# A helical minibinder on the sheet of an ester cyclase

The starting design was an 86-residue minibinder that laid its first two helices across the β-strands of its target, an ester cyclase. No experiments lie behind what follows; the structures and the binding outcomes are all computational predictions.

Target sequence: MRMKNVKTMLASLALLCLVSCTDKSAKAVIEEQGKAESVQQAETLDAFYRRYIAAANARDLDAIAGMVSDDVIINGVKKKKEDSVGGFQYILDAVPDYEWKIEDLFTDGERIACRLTDTGTPTKTFLGNEPTGASISITEFASYRVRNGKFIEMWYLIDAAQVKEQLKK

Starting binder sequence: QTRKKYRRIFFELLKVYKDNGGEDPETSYQIMMYFARRLAKRVADDDEEYDDLREILEELLAENKDNPQVQELLKEFLEILKKKRQ

Computed backbone of the complex, before any changes:
Amino acid sequence: MRMKNVKTMLASLALLCLVSCTDKSAKAVIEEQGKAESVQQAETLDAFYRRYIAAANARDLDAIAGMVSDDVIINGVKKKKEDSVGGFQYILDAVPDYEWKIEDLFTDGERIACRLTDTGTPTKTFLGNEPTGASISITEFASYRVRNGKFIEMWYLIDAAQVKEQLKK
Amino acid sequence: QTRKKYRRIFFELLKVYKDNGGEDPETSYQIMMYFARRLAKRVADDDEEYDDLREILEELLAENKDNPQVQELLKEFLEILKKKRQ
């Protein structure tokens, strides 16, 4: 498929036919198995979710936005994609070193359930708590529905009481 | 191995639920039940995992007799788990 300029692999149409015919059976089987095994039209939900968390940890909010439907339900409320991205912006502004670690991940059909550990050191008011210089390590439970390669439903709950507890002095 | 993993998951789940994950106990309950339904479906076709999860839930019910909210949550999860096997 390379209409490409590189002529180092010069091959006549006749030569391509001959190579195809002589090596066809084994090569074709391997290529079809390789394509079937590596076909990524259907990225697994496991891989999709890990890519989402990797994007969050990389602060790649554009990648995150591309993974969320324009209309999305968040914790039972109809929202916009911008509301989901805005949630990340709030977290990363208040806790610049915030990181998500996947602890348990379950996928089933178009649904995801996950337990995470979230860590960071707040530098601004976070969830109603003033920074103290202390770091937090809190549990999050999250569930999602994915359709057409995008989140259409998101549920998440962090242990916000632990933020208060771990920051108190 | 698998039993130890599920016990840890439910210990953390109950901790977050008791901490109320925020200020809205009804929303916290719904989020926990949504998560629980996915796990129940995952184990529905594996007799060993099903039995492990059922036994863990029954143990946690016994350990939390004094907490009506936890009793309600765990009993509902047990019902979801049994229903997925039917």
């Amino acid at each position: 498929m390379r209409m490409k300029n590189v002529k180092t692999m010069l091959a006549s149409l006749a030569l391509l036919c001959l190579v195809s015919c002589t090596d066809k059976s084994a090569k074709a089987v391997i290529e079809e198995q390789g394509k079937a095994e590596s076909v990524q039209q259907a990225e697994t939900l496991d891989a999709f979710y890990r890519r989402y968390i990797a994007a969050a940890n990389a602060r790649d909010l554009d990648a995150i936005a591309g993974m969320v439907s324009d209309d999305v339900i968040i914790n039972g409320v109809k929202k916009k994609k911008e509301d989901s991205v805005g949630g990340f912006q709030y977290i990363l502004d208040a806790v610049p070193d915030y990181e998500w670690k996947i602890e348990d991940l379950f996928t089933d059909g178009e649904r995801i359930a996950c337990r995470l550990t979230d860590t960071g050191t707040p530098t601004k008011t976070f969830l109603g708590n003033e920074p103290t210089g202390a770091s937090i390590s809190i549990t999050e439970f999250a569930s999602y529905r994915v359709r057409n390669g995008k989140f259409i439903e998101m549920w998440y709950l962090i242990d916000a009481a632990q933020v208060k507890e771990q920051l108190k002095k | 191995q698998t039993r130890k993993k599920y016990r840890r998951i439910f210990f953390e789940l109950l901790k977050v639920y008791k901490d109320n994950g925020g200020e809205d106990p009804e929303t916290s309950y719904q989020i926990m039940m949504y998560f629980a339904r996915r796990l129940a479906k995952r184990v529905a076709d594996d007799d060993e995992e099903y039995d492990d999860l059922r036994e863990i839930l029954e143990e946690l019910l016994a350990e939390n007799k004094d907490n009506p909210q936890v009793q309600e949550l765990l009993k509902e999860f047990l019902e979801i788990l049994k229903k997925k096997r039917q």

From helix 1, the binder's I9, L13 and V16 lay along a nonpolar stretch of the target formed by F106, F141 and L157, while its K5 and K15 paired with the target's D104 and D159. Helix 2 brought I31, M32, F35 and L39 onto the same stretch and its neighbors, and set Y34, R38 and K41 near the target's charged D108 and R111. Each new design was made from the current lead, initially this one, and compared with it.

## Along helix 1

The V16N design was predicted to perform far worse than the current lead. The binder's valine had nestled among the target's T139, F141, L157 and D159, whereas asparagine kept only F141. The two side chains are close in size, so the likely problem was polarity: an amide gives up favorable contacts with water and gets little back from a greasy surface.

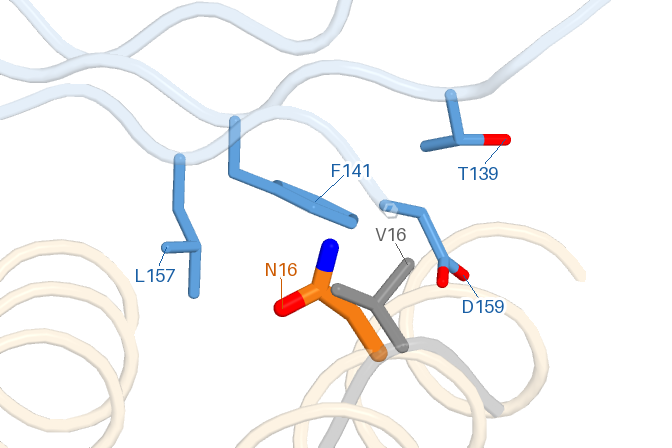
Binder mutation V16N near target T139, F141, L157 and D159, with the old side chain gray, the new one orange and target residues blue. Each close-up shows one of several predicted models, with close polar atoms joined by dashes; some don't hold up in repeat predictions, and the text doesn't count them.

With R8E and G21V together, predicted affinity was essentially unaltered. The binder's R8 had only grazed the target's R115, and glutamate formed a salt bridge there. Position 21 made no lasting target contact as either residue, while binder I31 picked up target A142. An exposed ion pair may barely repay the water it displaces, though the two mutations were not tested separately. Neither was kept.

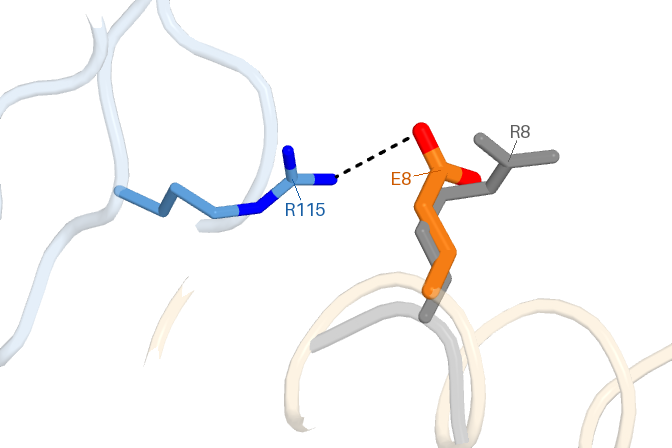
Binder mutation R8E beside target R115.

## Helix 2 and the charged rim

In silico, T27V with Y34R raised affinity, and this design became the current lead. Binder T27 had made no steady contact, but valine reached the target's N75 and W155. At binder position 34, tyrosine had hydrogen-bonded to target R111 and rested against S143 and W155; arginine stayed on W155 and formed a salt bridge with E153. Both the added nonpolar contact and the new charge pairing could have helped, and the credit cannot be divided.

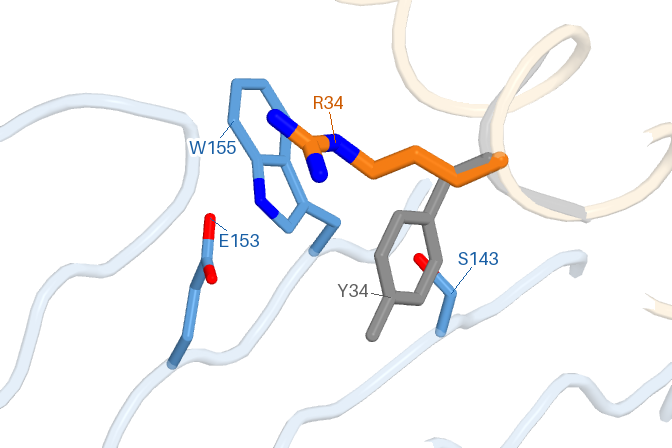
Binder mutation Y34R near target S143, E153 and W155, with the old binder laid onto the new pose.

Predicted affinity increased with R38I, which was carried forward. The binder's arginine had touched target A113 and made a salt bridge with D108, but it also sat close to the like charge of R111. Isoleucine fitted against D108, R111, I112 and A113, while binder K15 lost a contact with target Q162. Removing the repulsion and supplying a compact nonpolar surface apparently outweighed the lost salt bridge.

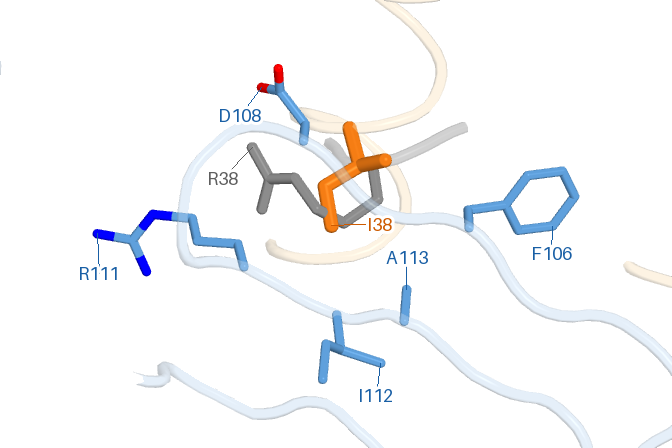
Binder mutation R38I among target F106, D108, R111, I112 and A113.

## Around the target's phenylalanines

L13K appeared strongly unfavorable to binding in the model. Lysine still touched the target's F141, as leucine had, but binder E12 lost its hydrogen bond to target T139 and binder I31 came away from target L157. Most likely a charge was being forced into a nonpolar environment, unsettling its neighbors.

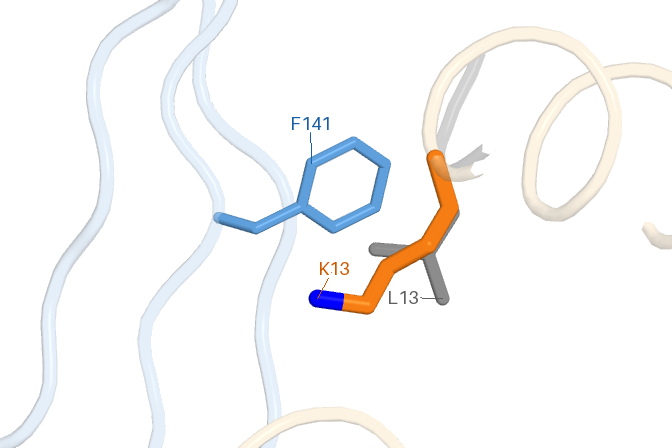
Binder mutation L13K against target F141.

The I9R design was predicted to bind far more weakly than the current lead. Arginine preserved isoleucine's contacts with the target's D104 and F106 and even added a salt bridge to D104. The contacts alone would not suggest a loss; presumably the cost of partly burying a guanidinium group beside F106 exceeded anything the ion pair returned.

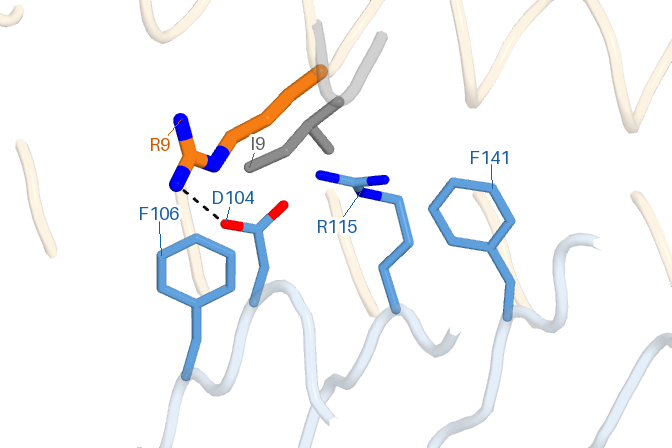
Binder mutation I9R with target D104, F106, R115 and F141.

R42I left computed affinity about where it was and was not kept. Arginine and isoleucine both leaned on the target's F106, suggesting that the aliphatic part of either side chain would serve. Elsewhere, binder R37 came near the like charge of target R111.

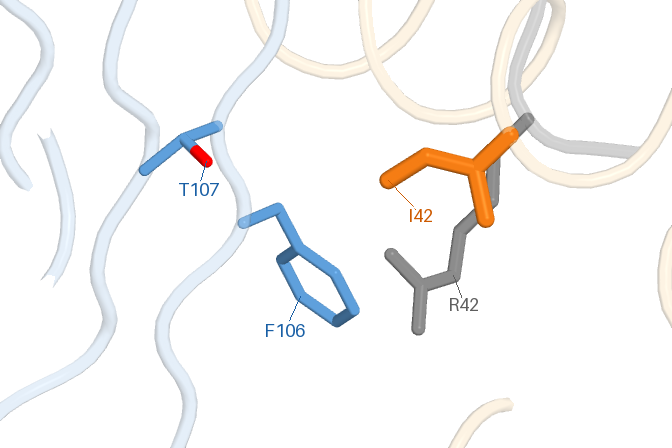
Binder mutation R42I near target F106 and T107.

In the calculations, A40L strengthened binding, and it joined the current lead. Neither alanine nor leucine at this binder position made steady contact with the target, but the surrounding interface shifted. Binder M32 gained contact with target F141, and binder R42 hydrogen-bonded to the backbone of target T107. Meanwhile the binder's V27, R34 and I38 lost contacts with the target's W155, S143 and D108, respectively. Leucine may have changed how the binder's helices sat together, but the contacts give no clear explanation.

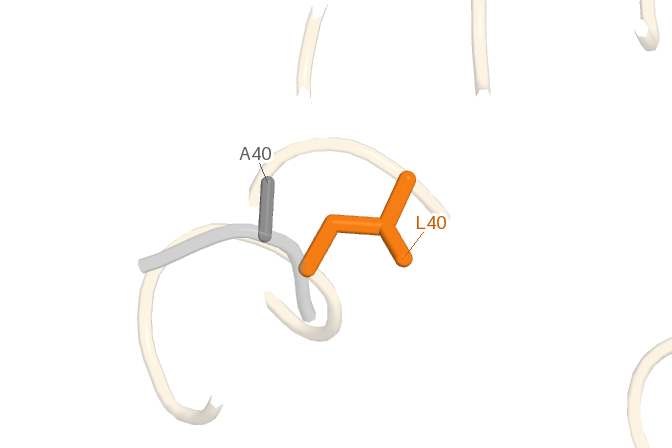
Binder mutation A40L, with the old binder laid onto the new pose and no target residue close enough to draw.

With L13F, predicted affinity decreased. Phenylalanine met the target's F141 just as leucine had; binder K41 gained contact with target D108, and binder R34 lost its salt bridge to target E153. Taken with the larger penalty for lysine, this suggests that position 13 needed the right shape as well as nonpolar character, and that a rigid ring fitted less comfortably than leucine.

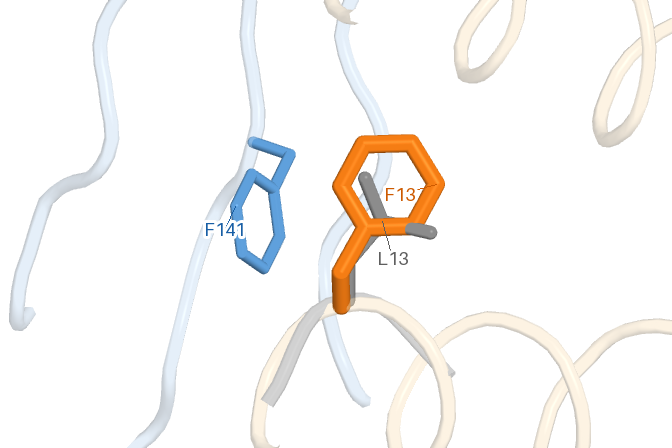
Binder mutation L13F against target F141.

## The periphery

D52G seemed inconsequential for predicted binding and was left behind. This position in the binder's third helix had no steady target contact before or after, although binder K5 gained one with target F106. Glycine usually destabilizes a helix, but any such cost did not show in the outcome.

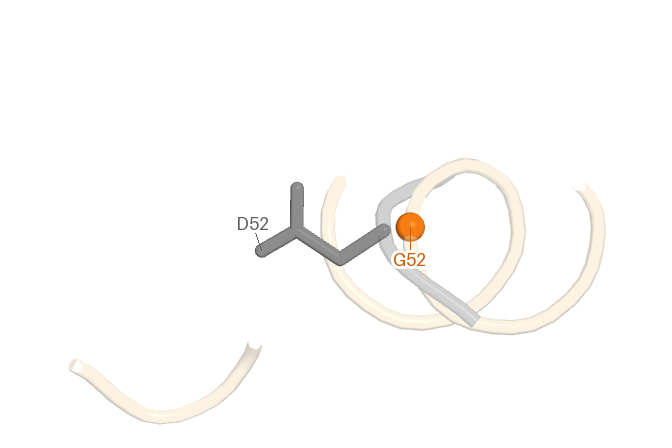
Binder mutation D52G, with no target residue close enough to draw.

The Q1M design was predicted to perform on par with the current lead, which stayed in place. Methionine reached the target's F106, where glutamine had made no lasting contact. A chain terminus tends to be mobile, which may be why the added contact counted for so little.

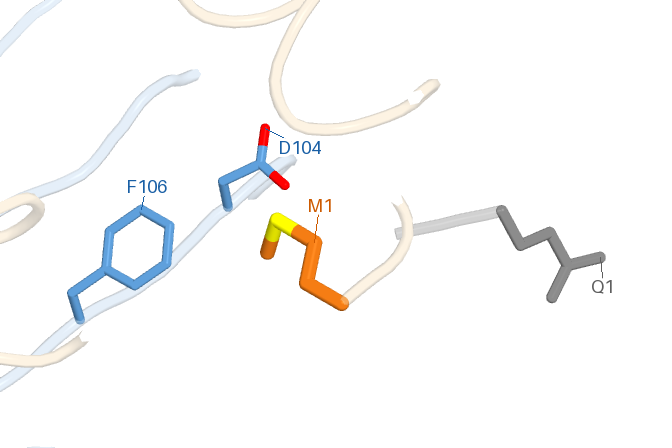
Binder mutation Q1M near target D104 and F106, with the old binder laid onto the new pose.

Modelled affinity was also much the same with E23Y, and it was not adopted. Neither glutamate nor tyrosine at this helix 1 position engaged the target steadily, so the new ring apparently found no surface to bury. Farther along the helix, binder Y6 gained contact with target F106.

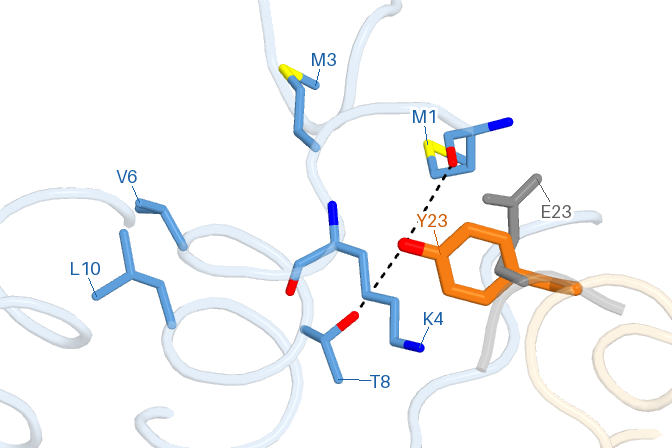
Binder mutation E23Y, with target M1, M3, K4, V6, T8 and L10 drawn.

## Helix 2 between F106 and W155

In silico, R34K made no real difference to affinity, and arginine was retained. Like arginine, lysine lay against the target's W155 and near the positive R111, but it did not form the salt bridge to E153. That particular bridge therefore looked dispensable, provided a long, basic side chain still covered the tryptophan.

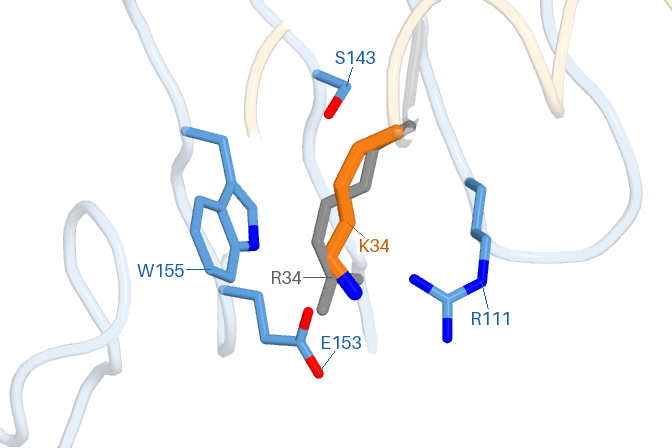
Binder mutation R34K among target R111, S143, E153 and W155.

Predicted affinity fell with I38F. In the current lead, isoleucine touched the target's F106, R111 and A113; phenylalanine kept these and extended to T107 and D108. The binder's K5 and R8 gained interactions with target D104, but binder M32 lost target F141. The larger ring may have propped helix 2 away from the nonpolar center, trading a central contact for peripheral ones.

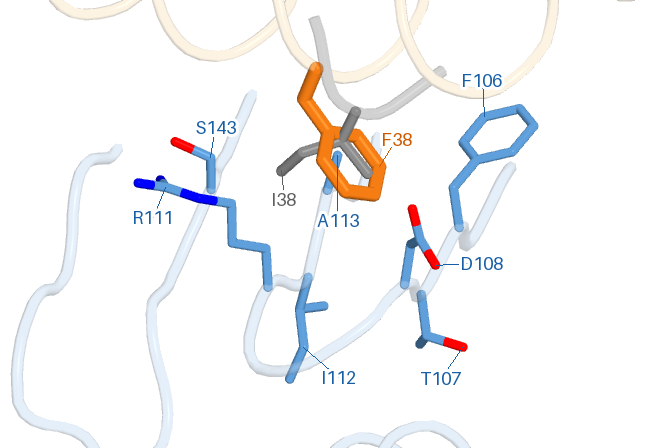
Binder mutation I38F among target F106, T107, D108, R111, I112, A113 and S143.

R34A looked severely unfavorable to computed binding. Alanine only brushed the target's S143, giving up both W155 and the E153 salt bridge, and binder R42 lost its hydrogen bond to target T107. Escaping the repulsion from target R111 did not compensate. Since lysine had managed without the salt bridge, uncovering W155 was the more probable cause, perhaps along with losing the positive charge.

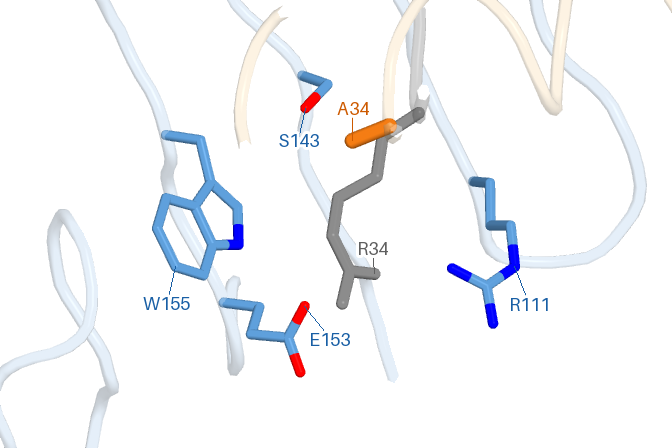
Binder mutation R34A near target R111, S143, E153 and W155.

The R42H design matched the current lead in predicted binding and did not replace it. Histidine preserved arginine's contact with target F106 and its hydrogen bond to the T107 backbone, though not its contact with D108. Binder F35 gained target R115, binder I38 gained target T107 and I112, and binder E12 lost its hydrogen bond to target T139. As with isoleucine earlier, position 42 seemed content with another side chain able to rest on F106.

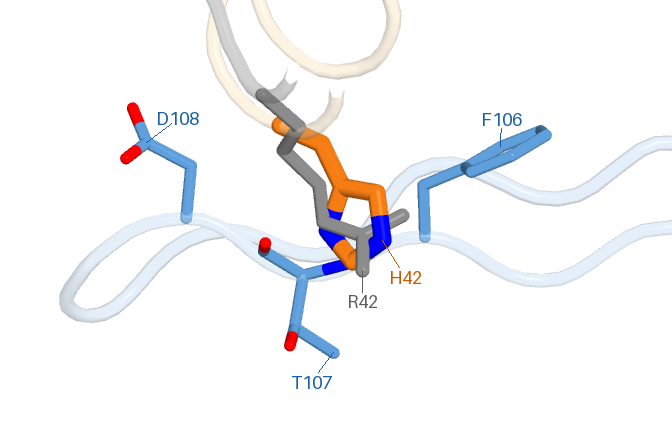
Binder mutation R42H near target F106, T107 and D108.

With R34D and R42I combined, predicted affinity was badly compromised. Aspartate made a salt bridge to the target's R111 but abandoned W155 and E153. Isoleucine at binder position 42 kept target F106 while losing D108 and the T107 hydrogen bond. The alanine result points to position 34 as the main cause, since aspartate too is short. However, R42I had been neutral only in an earlier lead that lacked the hydrogen bond, so it may have contributed.

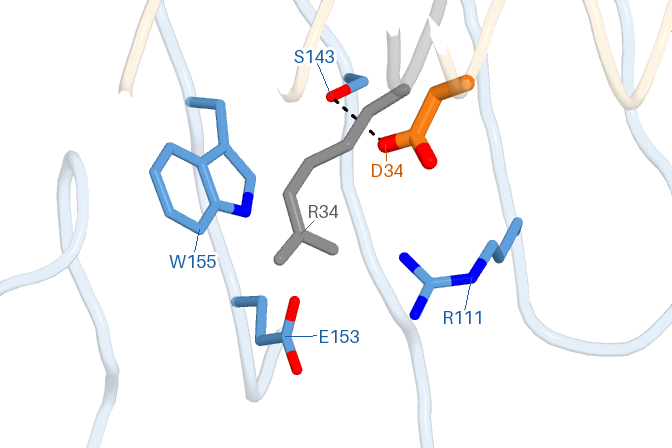
Binder mutation R34D among target R111, S143, E153 and W155.

In the model, Q30E with E55K left affinity about the same, and neither was retained. Glutamate at binder position 30 lay against target W155 as the similarly shaped glutamine had, and position 55 in helix 3 stayed clear of the target. Binder K5 exchanged its salt bridge with target D104 for contact with F106, another hint that individual edge salt bridges mattered little.

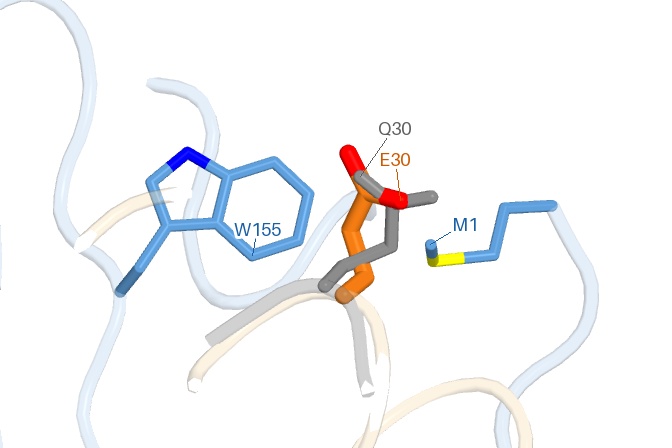
Binder mutation Q30E, with target M1 and W155 drawn.

## The complex as a whole

The best design carried T27V, Y34R, R38I and A40L. It was predicted to bind far better than the starting design, and its interface was modelled with confidence.

Final binder sequence: QTRKKYRRIFFELLKVYKDNGGEDPEVSYQIMMRFARILLKRVADDDEEYDDLREILEELLAENKDNPQVQELLKEFLEILKKKRQ

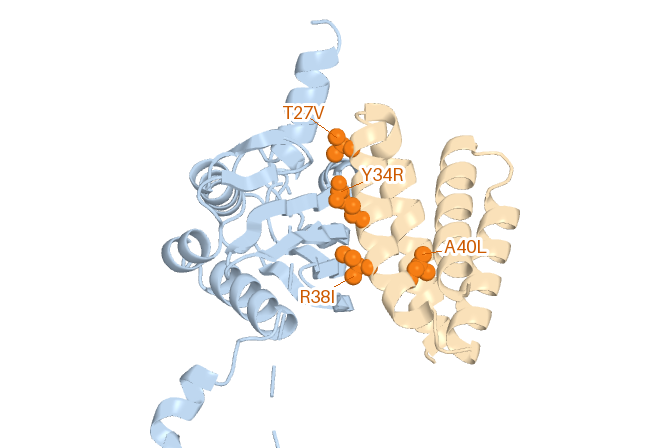
The whole final complex, with the target pale blue, the binder pale orange and the side chains that differ from the start as orange spheres.

The predictions favor a binder that covers the target's F106, F141 and L157 with well-fitted nonpolar side chains. On helix 1 that meant I9, L13 and V16, where the polar or charged replacements were very costly and an aromatic at 13 also lost ground. The binder's I31, M32, F35 and L39 completed this surface, though they were never varied.

Toward the charged rim, the predictions favor a compact, branched hydrophobe at binder position 38, over either arginine or phenylalanine, and a long, basic side chain at 34 that reaches across the target's W155. Leucine was preferred to alanine at 40, apparently indirectly, while valine at 27 was tested only alongside Y34R. Position 42 and the peripheral sites tolerated the changes tried alone. What the models argue against is polarity in the nonpolar center, extra bulk at 13 or 38, a short side chain at 34, and sacrificing close nonpolar contact for the sake of a salt bridge.